Tuning a nanobody against an XRE family regulator

The starting design is a nanobody that sits along a helical stretch of its target, an XRE family transcriptional regulator from Bacteroidota. All three CDR loops make contact, as does part of the framework.

The target sequence is MNALEKIPLDPVIHRFIGTSFDLSDRIHEILENKGISQKELAEMLGKKESQVSKWMTGTHNFTIKTLALLEVKLGVSIFQVSNGVIQPIEQEVPEPV

The starting nanobody is EVQLVESGGGLVQAGGSLRLSCAASGFTLSDYIGYWYRQAPGKEREWVAAISVYGYAKYADSVKGRFTISRDNSKNTVYLQMNSLKPEDTAVYYCNVYKRYSYDPGDNYWGQGTQVTVSS

Predicted starting complex, target first:
Amino acid sequence: MNALEKIPLDPVIHRFIGTSFDLSDRIHEILENKGISQKELAEMLGKKESQVSKWMTGTHNFTIKTLALLEVKLGVSIFQVSNGVIQPIEQEVPEPV
Amino acid sequence: EVQLVESGGGLVQAGGSLRLSCAASGFTLSDYIGYWYRQAPGKEREWVAAISVYGYAKYADSVKGRFTISRDNSKNTVYLQMNSLKPEDTAVYYCNVYKRYSYDPGDNYWGQGTQVTVSS
């Protein structure tokens, strides 16, 4: 029991997956709010519908350029770089109980 | 009181199946991303699968095609269906949930784990 709590979490994978899902979720919410289909988004961007579909599954590693394109074409914010107080993130499993 | 509780582990023959459950109490999973991790004796904890709030799933290569993550928000539960089990899948399996749109460590919960043992 106690030894398991000392083993490091792999925070890179966890954070990557969480952020990727968050970006996809935000794009879903924007499209729903604006009444835009994935087909319409693909047309607006000059992209294939299959590429847009991949973005919406949360399995895509977005480039900053792609996020900027989406923000400009959709006219709304998708993400922000953190500001204010610099805070640590969780990097290790909590100590044994 | 906030809890995550895994269940469904046990001893199974190679080639068999198990379904793990991760039930939350004291909070609602509907805004949480679900993760499964596992840890074999003497090894680092490794990521197995994840599921988005909308039900999209991602898998580690070692389990892709054999394991299926799912969620049922009406039961406040995340599942891991494990098929075609191998001795190499033997581990303690941990459920983890993290609130979407959050980078706050306080929005991160872990279960206590459930043992899965696959005999050859």
């Amino acid at each position: 029991m106690n030894a398991l709590e000392k083993i490091p979490l792999d925070p890179v994978i966890h954070r990557f997956i969480g952020t990727s899902f968050d970006l996809s979720d935000r794009i879903h919410e924007i499209l729903e709010n604006k009444g835009i289909s994935q087909k319409e988004l693909a047309e607006m961007l000059g992209k294939k519908e299959s590429q847009v579909s991949k973005w919406m599954t949360g399995t895509h590693n977005f480039t900053i350029k792609t996020l900027a394109l989406l923000e400009v074409k959709l006219g709304v914010s998708i993400f922000q770089v953190s500001n204010g107080v610099i805070q640590p993130i969780e990097q290790e499993v909590p100590e044994p109980v | 009181e906030v809890q995550l509780v895994e269940s469904g582990g046990g001893l199974v023959q190679a080639g068999g199946s198990l379904r793990l459950s991760c039930a939350a109490s004291g909070f609602t999973l509907s805004d949480y991303i679900g993760y499964w991790y596992r840890q074999a004796p003497g090894k680092e904890r490794e990521w197995v699968a994840a599921i988005s709030v909308y039900g999209y799933a991602k898998y580690a290569d070692s389990v892709k095609g054999r394991f299926t993550i799912s969620r049922d928000n009406s039961k406040n539960t995340v599942y891991l269906q494990m098929n075609s089990l191998k001795p190499e899948d033997t581990a303690v399996y941990y459920c983890n949930v993290y609130k979407r749109y959050s980078y706050d460590p306080g929005d991160n919960y872990w279960g206590q784990g459930t043992q899965v043992t696959v005999s050859s």

Numbering runs sequentially along each chain, with no antibody scheme. The binder's Ile33, Tyr35 and Trp47 cover a largely nonpolar patch around the target's Ile13, His14, Ile17, Gly18 and Phe21. Further along, the binder's Arg100 and Tyr101 meet the acidic side chains of the target's Asp22, Asp25 and Glu29.

All structures and binding outcomes here are computed, and none has been checked by experiment. Each design mutates the best one so far, the baseline, and is compared with it.

The first design pairs Y35N with Y101W. In CDR1, Tyr35 hydrogen bonds to the backbone of the target's His14 and Gly18, while Tyr101 in CDR3 lies across the target's Asp22, Asp25, Arg26 and Glu29. Which way does affinity move? Sharply down, the prediction says. The binder no longer settles into a reliable position, and either mutation could be responsible.

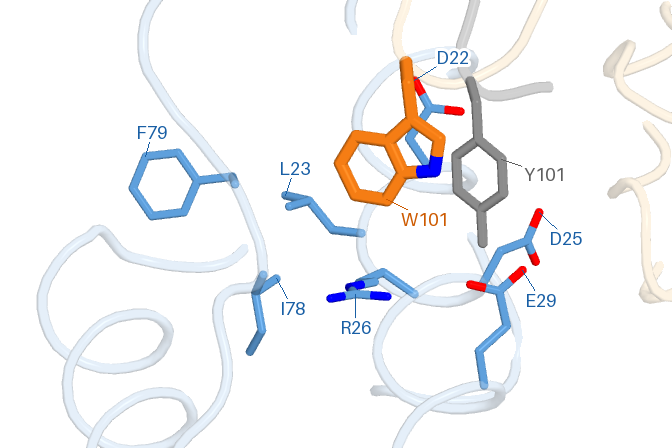
Y101W beside the target's Asp22, Asp25, Arg26 and Glu29, with the old side chain gray, the new one orange and target residues blue. In every panel, a dashed line is a polar contact in that particular model; the discussion ignores those that don't recur across predictions.

What would you expect from Y35S alone, replacing the ring that rests against the target's His14 and Ile17? Predicted binding is far weaker, again without a convincing docked structure. Serine keeps a hydroxyl but is probably too short to deliver it to the target's backbone.

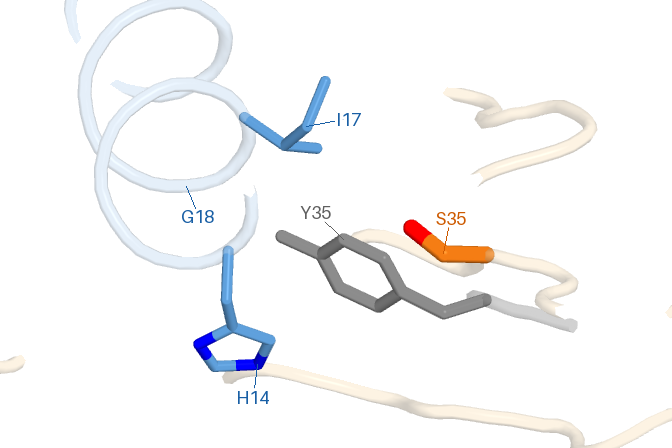
Y35S near the target's His14, Ile17 and Gly18.

Ile51 in CDR2 only grazes the target's Phe21. Is an I51T design at least as good as the baseline? Yes, it is predicted to match it, though the baseline stays. Threonine makes the same glancing contact, so this side chain probably contributes little.

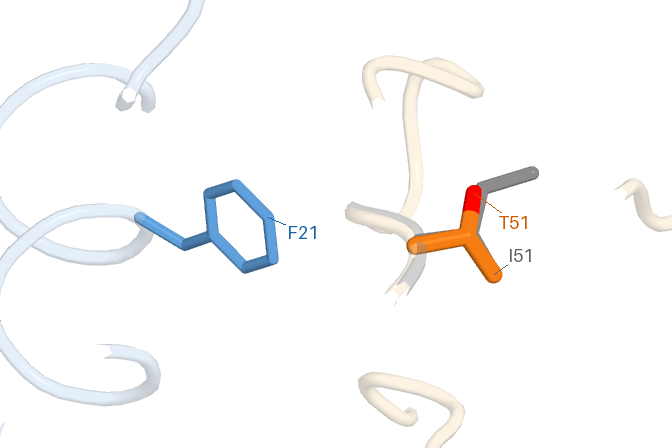
I51T near the target's Phe21.

Next door, Ser52 sits directly against the target's Phe21. Could S52F weaken the interaction? Yes, and severely in the model, which finds no dependable way to dock it. Pairing aromatic rings can be favorable, but there is probably no room here for a second one.

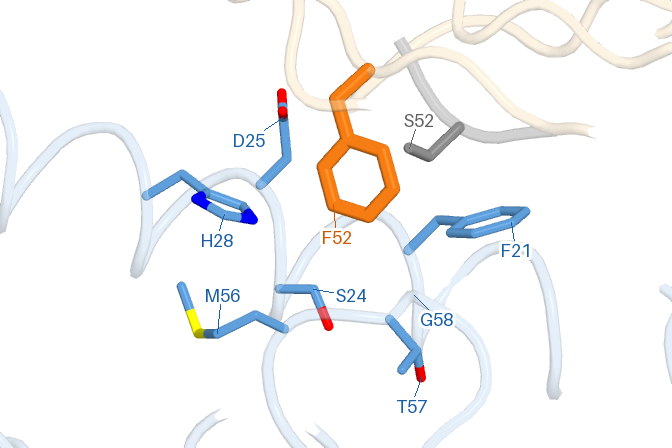
S52F with the target's Phe21, Ser24, Asp25 and Thr57.

I51L returns to the isoleucine at the fringe of the target's Phe21. In which direction does it shift affinity? Neither, by prediction. Leucine is just as peripheral, and a new contact between the binder's Tyr54 and the target's Glu32 brings no clear gain.

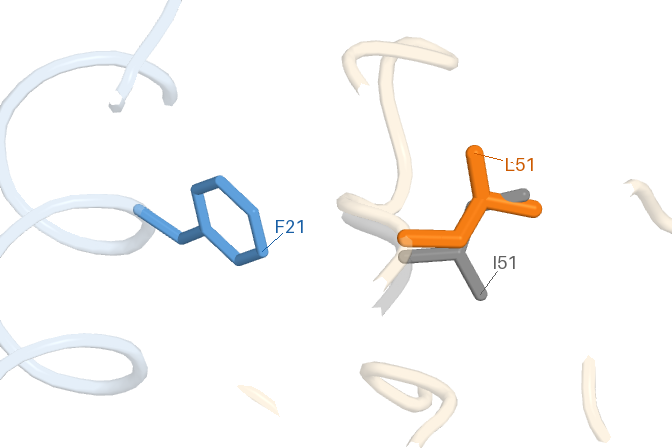
I51L near the target's Phe21.

Tyr54 in CDR2 leans on the target's Asp25 and His28. What might Y54R do to binding? It is predicted to strengthen it. Arginine keeps those contacts and adds salt bridges to the target's Asp25 and Glu32, so its long, positive side chain seems well suited to this acidic surface. Y54R joins the baseline.

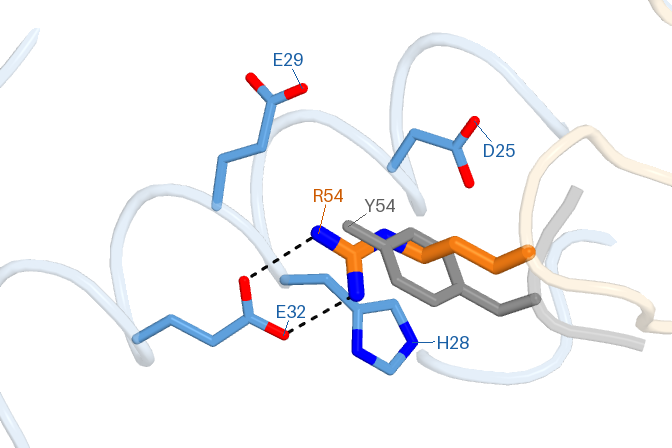
Y54R among the target's Asp25, His28, Glu29 and Glu32.

The next design combines S52L, at the serine against the target's Phe21, with R54Y, at the arginine bridging the target's Asp25 and Glu32. Does it measure up to the baseline? No, it is predicted to fall far short, and its placement is uncertain. This is simply the starting design with Leu52, and the starting design docks, so crowding by leucine is the likely cause.

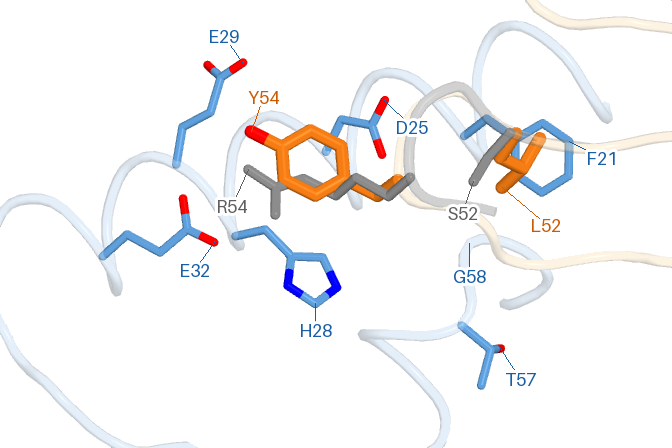
S52L and R54Y laid onto the earlier design's pose, near the target's Phe21, Asp25, His28 and Glu32.

Lys58 in CDR2 touches the target's Ile17 and Thr59. Could K58R loosen the complex? Probably not, as predicted binding stays about level. Arginine retains the charge and both neighbors, and also reaches the target's Phe16. The two long side chains appear interchangeable, and the baseline keeps lysine.

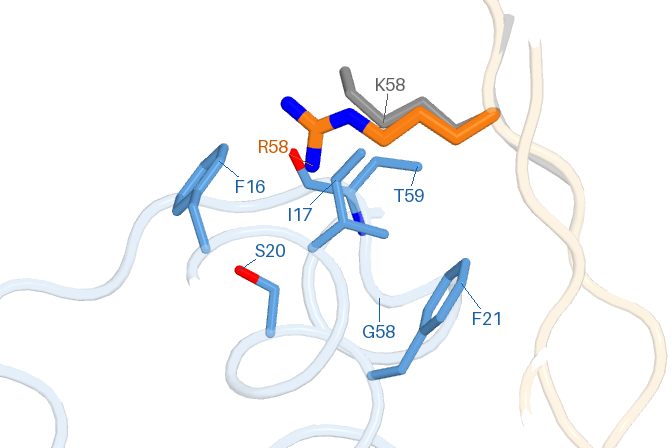
K58R with the target's Phe16, Ile17, Phe21 and Thr59.

Tyr101 hydrogen bonds to the target's Glu29 and the backbone of Arg26, while its own backbone binds the target's Asp22. Where does Y101Q take affinity? Downward, in the prediction. Glutamine holds on to Asp22 alone, and the binder's Arg54 also loses some contact with the target's Asp25. The shorter, neutral side chain apparently cannot span this part of the helix.

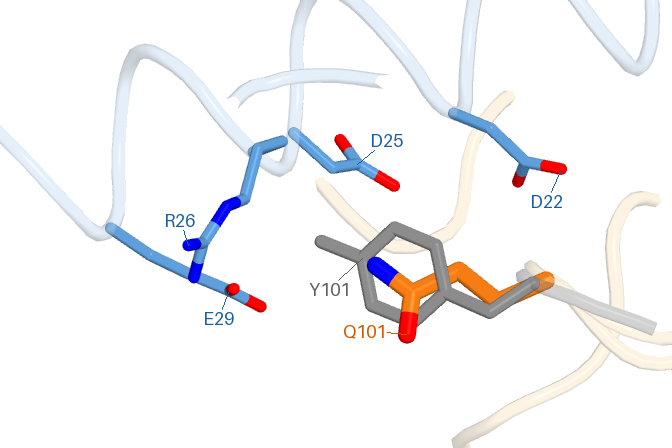
Y101Q beside the target's Asp22, Asp25, Arg26 and Glu29.

Now K58R comes with Y98R. Lys58 lies by the target's Ile17 and Thr59, and Tyr98 in CDR3 rests on the target's His14. What should the pair do to binding? The model expects it to tighten. Arg98 lies over the target's Gly18 and forms a salt bridge with Asp22, while Arg58 adds contact with the target's Phe21. The binder's Arg45, Asn108 and Trp110 also gain hydrogen bonds to the target's backbone at Glu92 or Val93, in its C-terminal tail. Since K58R alone changes little, Arg98 probably drives the gain, though it may need Arg58 alongside. Both mutations enter the baseline.

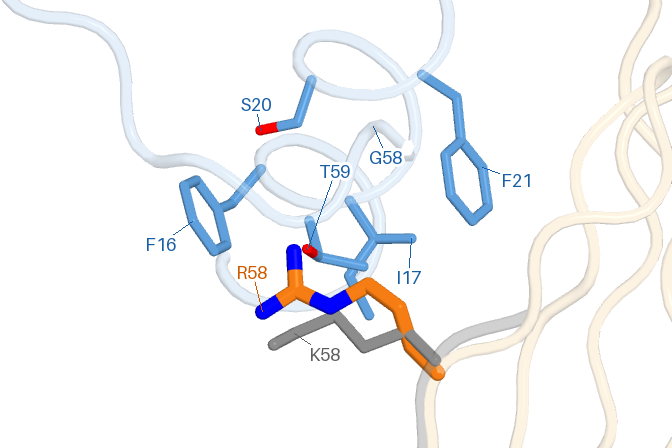
K58R with the target's Ile17, Phe21 and Thr59.

Y101K replaces the tyrosine that stretches from the target's Asp22 to Glu29. Does this design hold its own? Yes, it is predicted to be about equal. Lysine keeps most of the contacts and trades the tyrosine's side-chain hydrogen bonds for salt bridges to the target's Asp25 and Glu29. Unlike glutamine, both residues engage Glu29, which may be what counts. Tyr101 stays in the baseline.

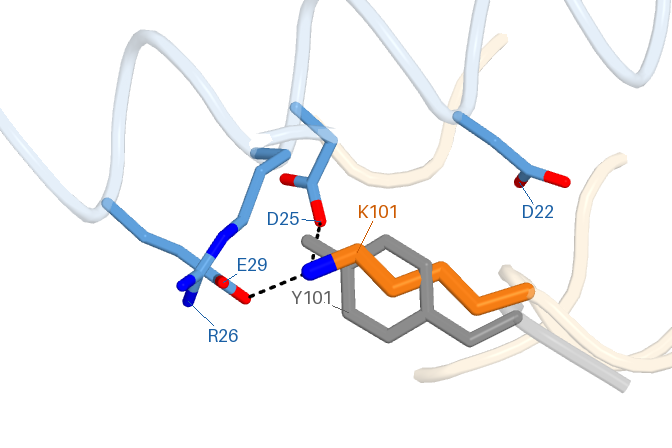
Y101K beside the target's Asp22, Asp25, Arg26 and Glu29.

R54Y on its own swaps out the arginine paired with the target's Asp25 and Glu32. Could that weaken binding? Yes, the prediction is weaker. Tyrosine still touches the target's Asp25 and His28 and even hydrogen bonds to Glu32, but a neutral hydroxyl seems a poor substitute for a positive charge.

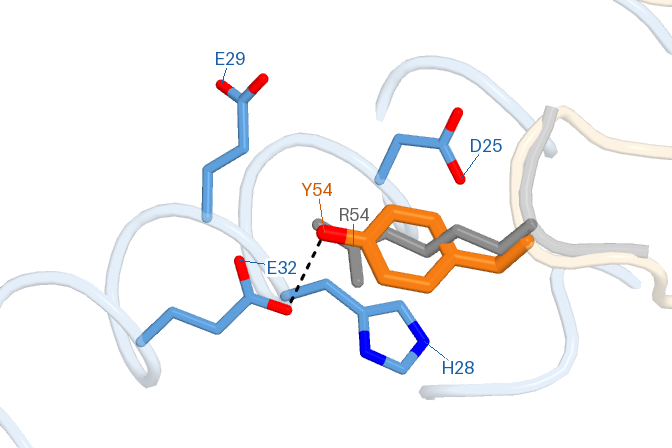
R54Y among the target's Asp25, His28, Glu29 and Glu32.

R98I and Y101F come together. Arg98 forms a salt bridge with the target's Asp22, and Tyr101 hydrogen bonds to the target's Arg26 and Glu29. Which way does affinity go? Steeply down, as modelled. Isoleucine touches the target's His14 instead, phenylalanine loses Glu29, and some hydrogen bonds to the tail disappear. Stripping polar groups from an acidic surface is a plausible cause, but the cost cannot be split between the mutations.

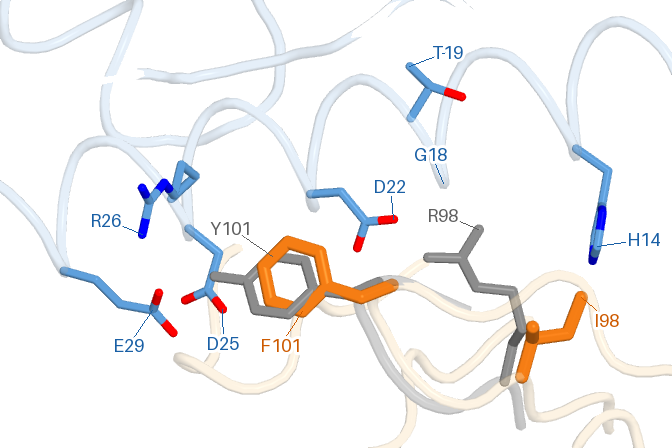
R98I and Y101F with the target's His14, Gly18, Asp22 and Glu29.

Arg100 in CDR3 makes salt bridges with the target's Asp25 and Glu29. What would R100P do? It is expected to weaken binding. Proline gives up those interactions and merely brushes the target's Asp22. The lost charge is the simplest explanation, although proline may also reshape the loop.

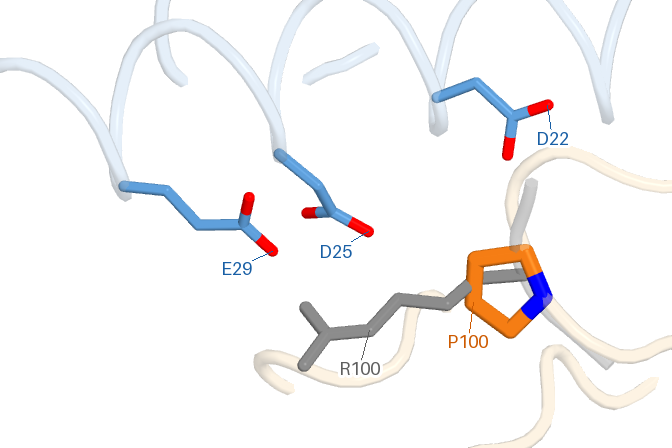
R100P near the target's Asp22, Asp25 and Glu29.

Ser30 in CDR1 has no consistent contact with the target. Is an S30R design as good as the baseline? Yes, about the same by prediction, and it is not carried forward. Arginine finds no partner either, and although the binder's Arg100 loses its bridge to the target's Asp25, the overall result holds. Extra charge seems to do little away from the interface.

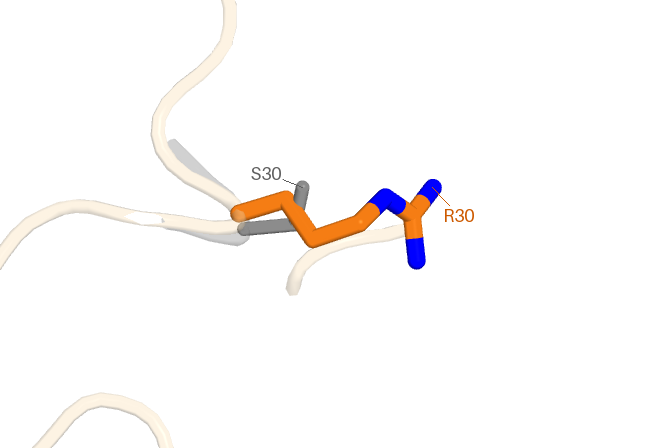
S30R, with no target residue close enough to be drawn.

R54H again changes the arginine between the target's Asp25 and Glu32. Might it weaken the interaction? Yes, computed binding drops. Histidine hydrogen bonds to the target's Asp25 and touches His28, but loses Glu32. Being shorter and mostly uncharged at neutral pH, it probably cannot do arginine's job.

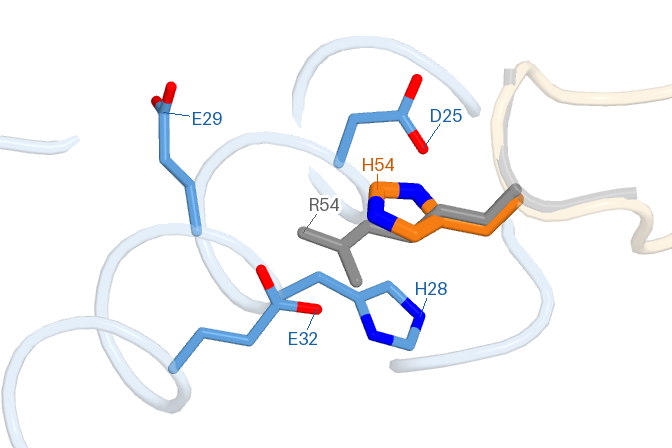
R54H among the target's Asp25, His28, Glu29 and Glu32.

Ile33 in CDR1 covers the target's Gly18 and Phe21. In which direction does I33N push affinity? The prediction points down. Asparagine keeps only Phe21, and the binder's Tyr35 loses its hydrogen bonds to the target's backbone. A nonpolar side chain may both suit this patch and help seat the neighboring tyrosine.

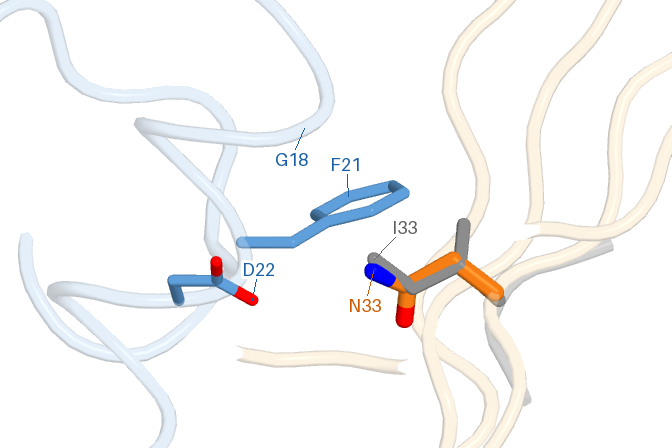
I33N with the target's Gly18, Phe21 and Asp22.

Y35G removes the tyrosine bonded to the backbone of the target's His14 and Gly18, while V53H changes a CDR2 valine at the edge of the target's Asp25. What do you expect of the combination? Predicted binding weakens. Gly35 makes no lasting contact, and His53 is as marginal as the valine. Given the Y35S result, the missing tyrosine is the likelier cause, though the contacts do not explain why this design suffers less.

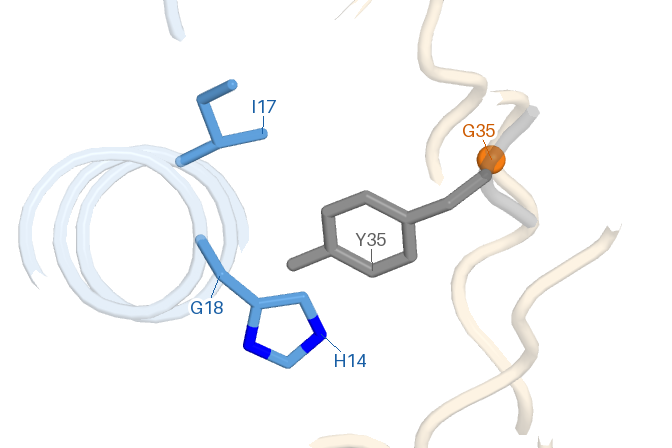
Y35G near the target's His14, Ile17 and Gly18.

N96F and N108Y both lie in CDR3, where Asn96 hydrogen bonds to the target's His14 and Asn108 to the backbone of the target's Glu92. Does this design reach the baseline? No, it is predicted to fall short. The new rings rest against the target's His14 and Pro94, respectively, without those hydrogen bonds, and the binder's Tyr35 and Tyr37 also lose interactions with His14. Added bulk may disturb the fit, but neither mutation can be singled out.

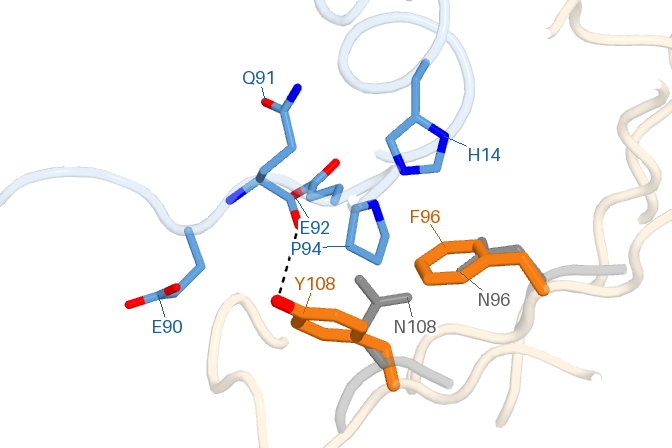
N96F and N108Y with the target's His14, Glu92 and Pro94.

The best design overall carries Y54R, K58R and Y98R. It is predicted to bind far better than the starting nanobody, with moderate confidence in the modelled interface.

Its sequence is EVQLVESGGGLVQAGGSLRLSCAASGFTLSDYIGYWYRQAPGKEREWVAAISVRGYARYADSVKGRFTISRDNSKNTVYLQMNSLKPEDTAVYYCNVRKRYSYDPGDNYWGQGTQVTVSS

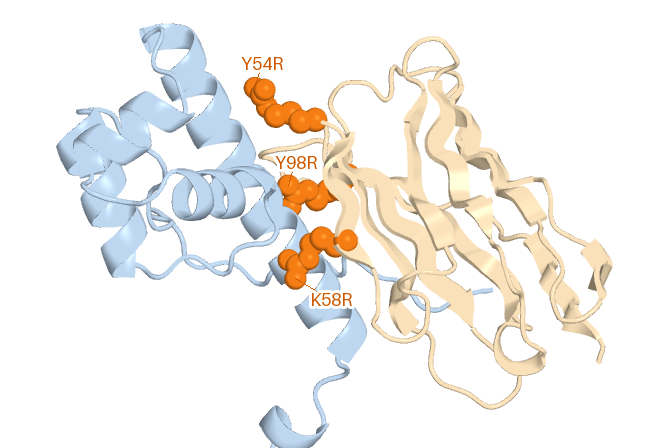
The final complex, with the target pale blue, the binder pale orange and side chains that differ from the start as orange spheres.

The predictions favor positive charge placed directly against the target's acidic helix face at Asp22, Asp25, Glu29 and Glu32. On the binder, that means arginine at 54 and 100, probably at 98 too, and tyrosine or lysine at 101 to reach the target's Glu29. Lysine and arginine both appear to serve at 58, while the changes at 30 and 51 make little difference.

Around the target's His14, Ile17, Gly18 and Phe21, the predictions favor a close fit, with the binder supplying nonpolar Ile33, Tyr35 for its reach to the backbone, and a small residue such as serine at 52. The modelled contacts with the target's tail come and go between designs and deserve less trust. The changes to avoid are bulk at 52, small residues at 35, asparagine at 33, aromatic rings at 96 and 108 together, and any mutation that gives up a salt bridge to the acidic face.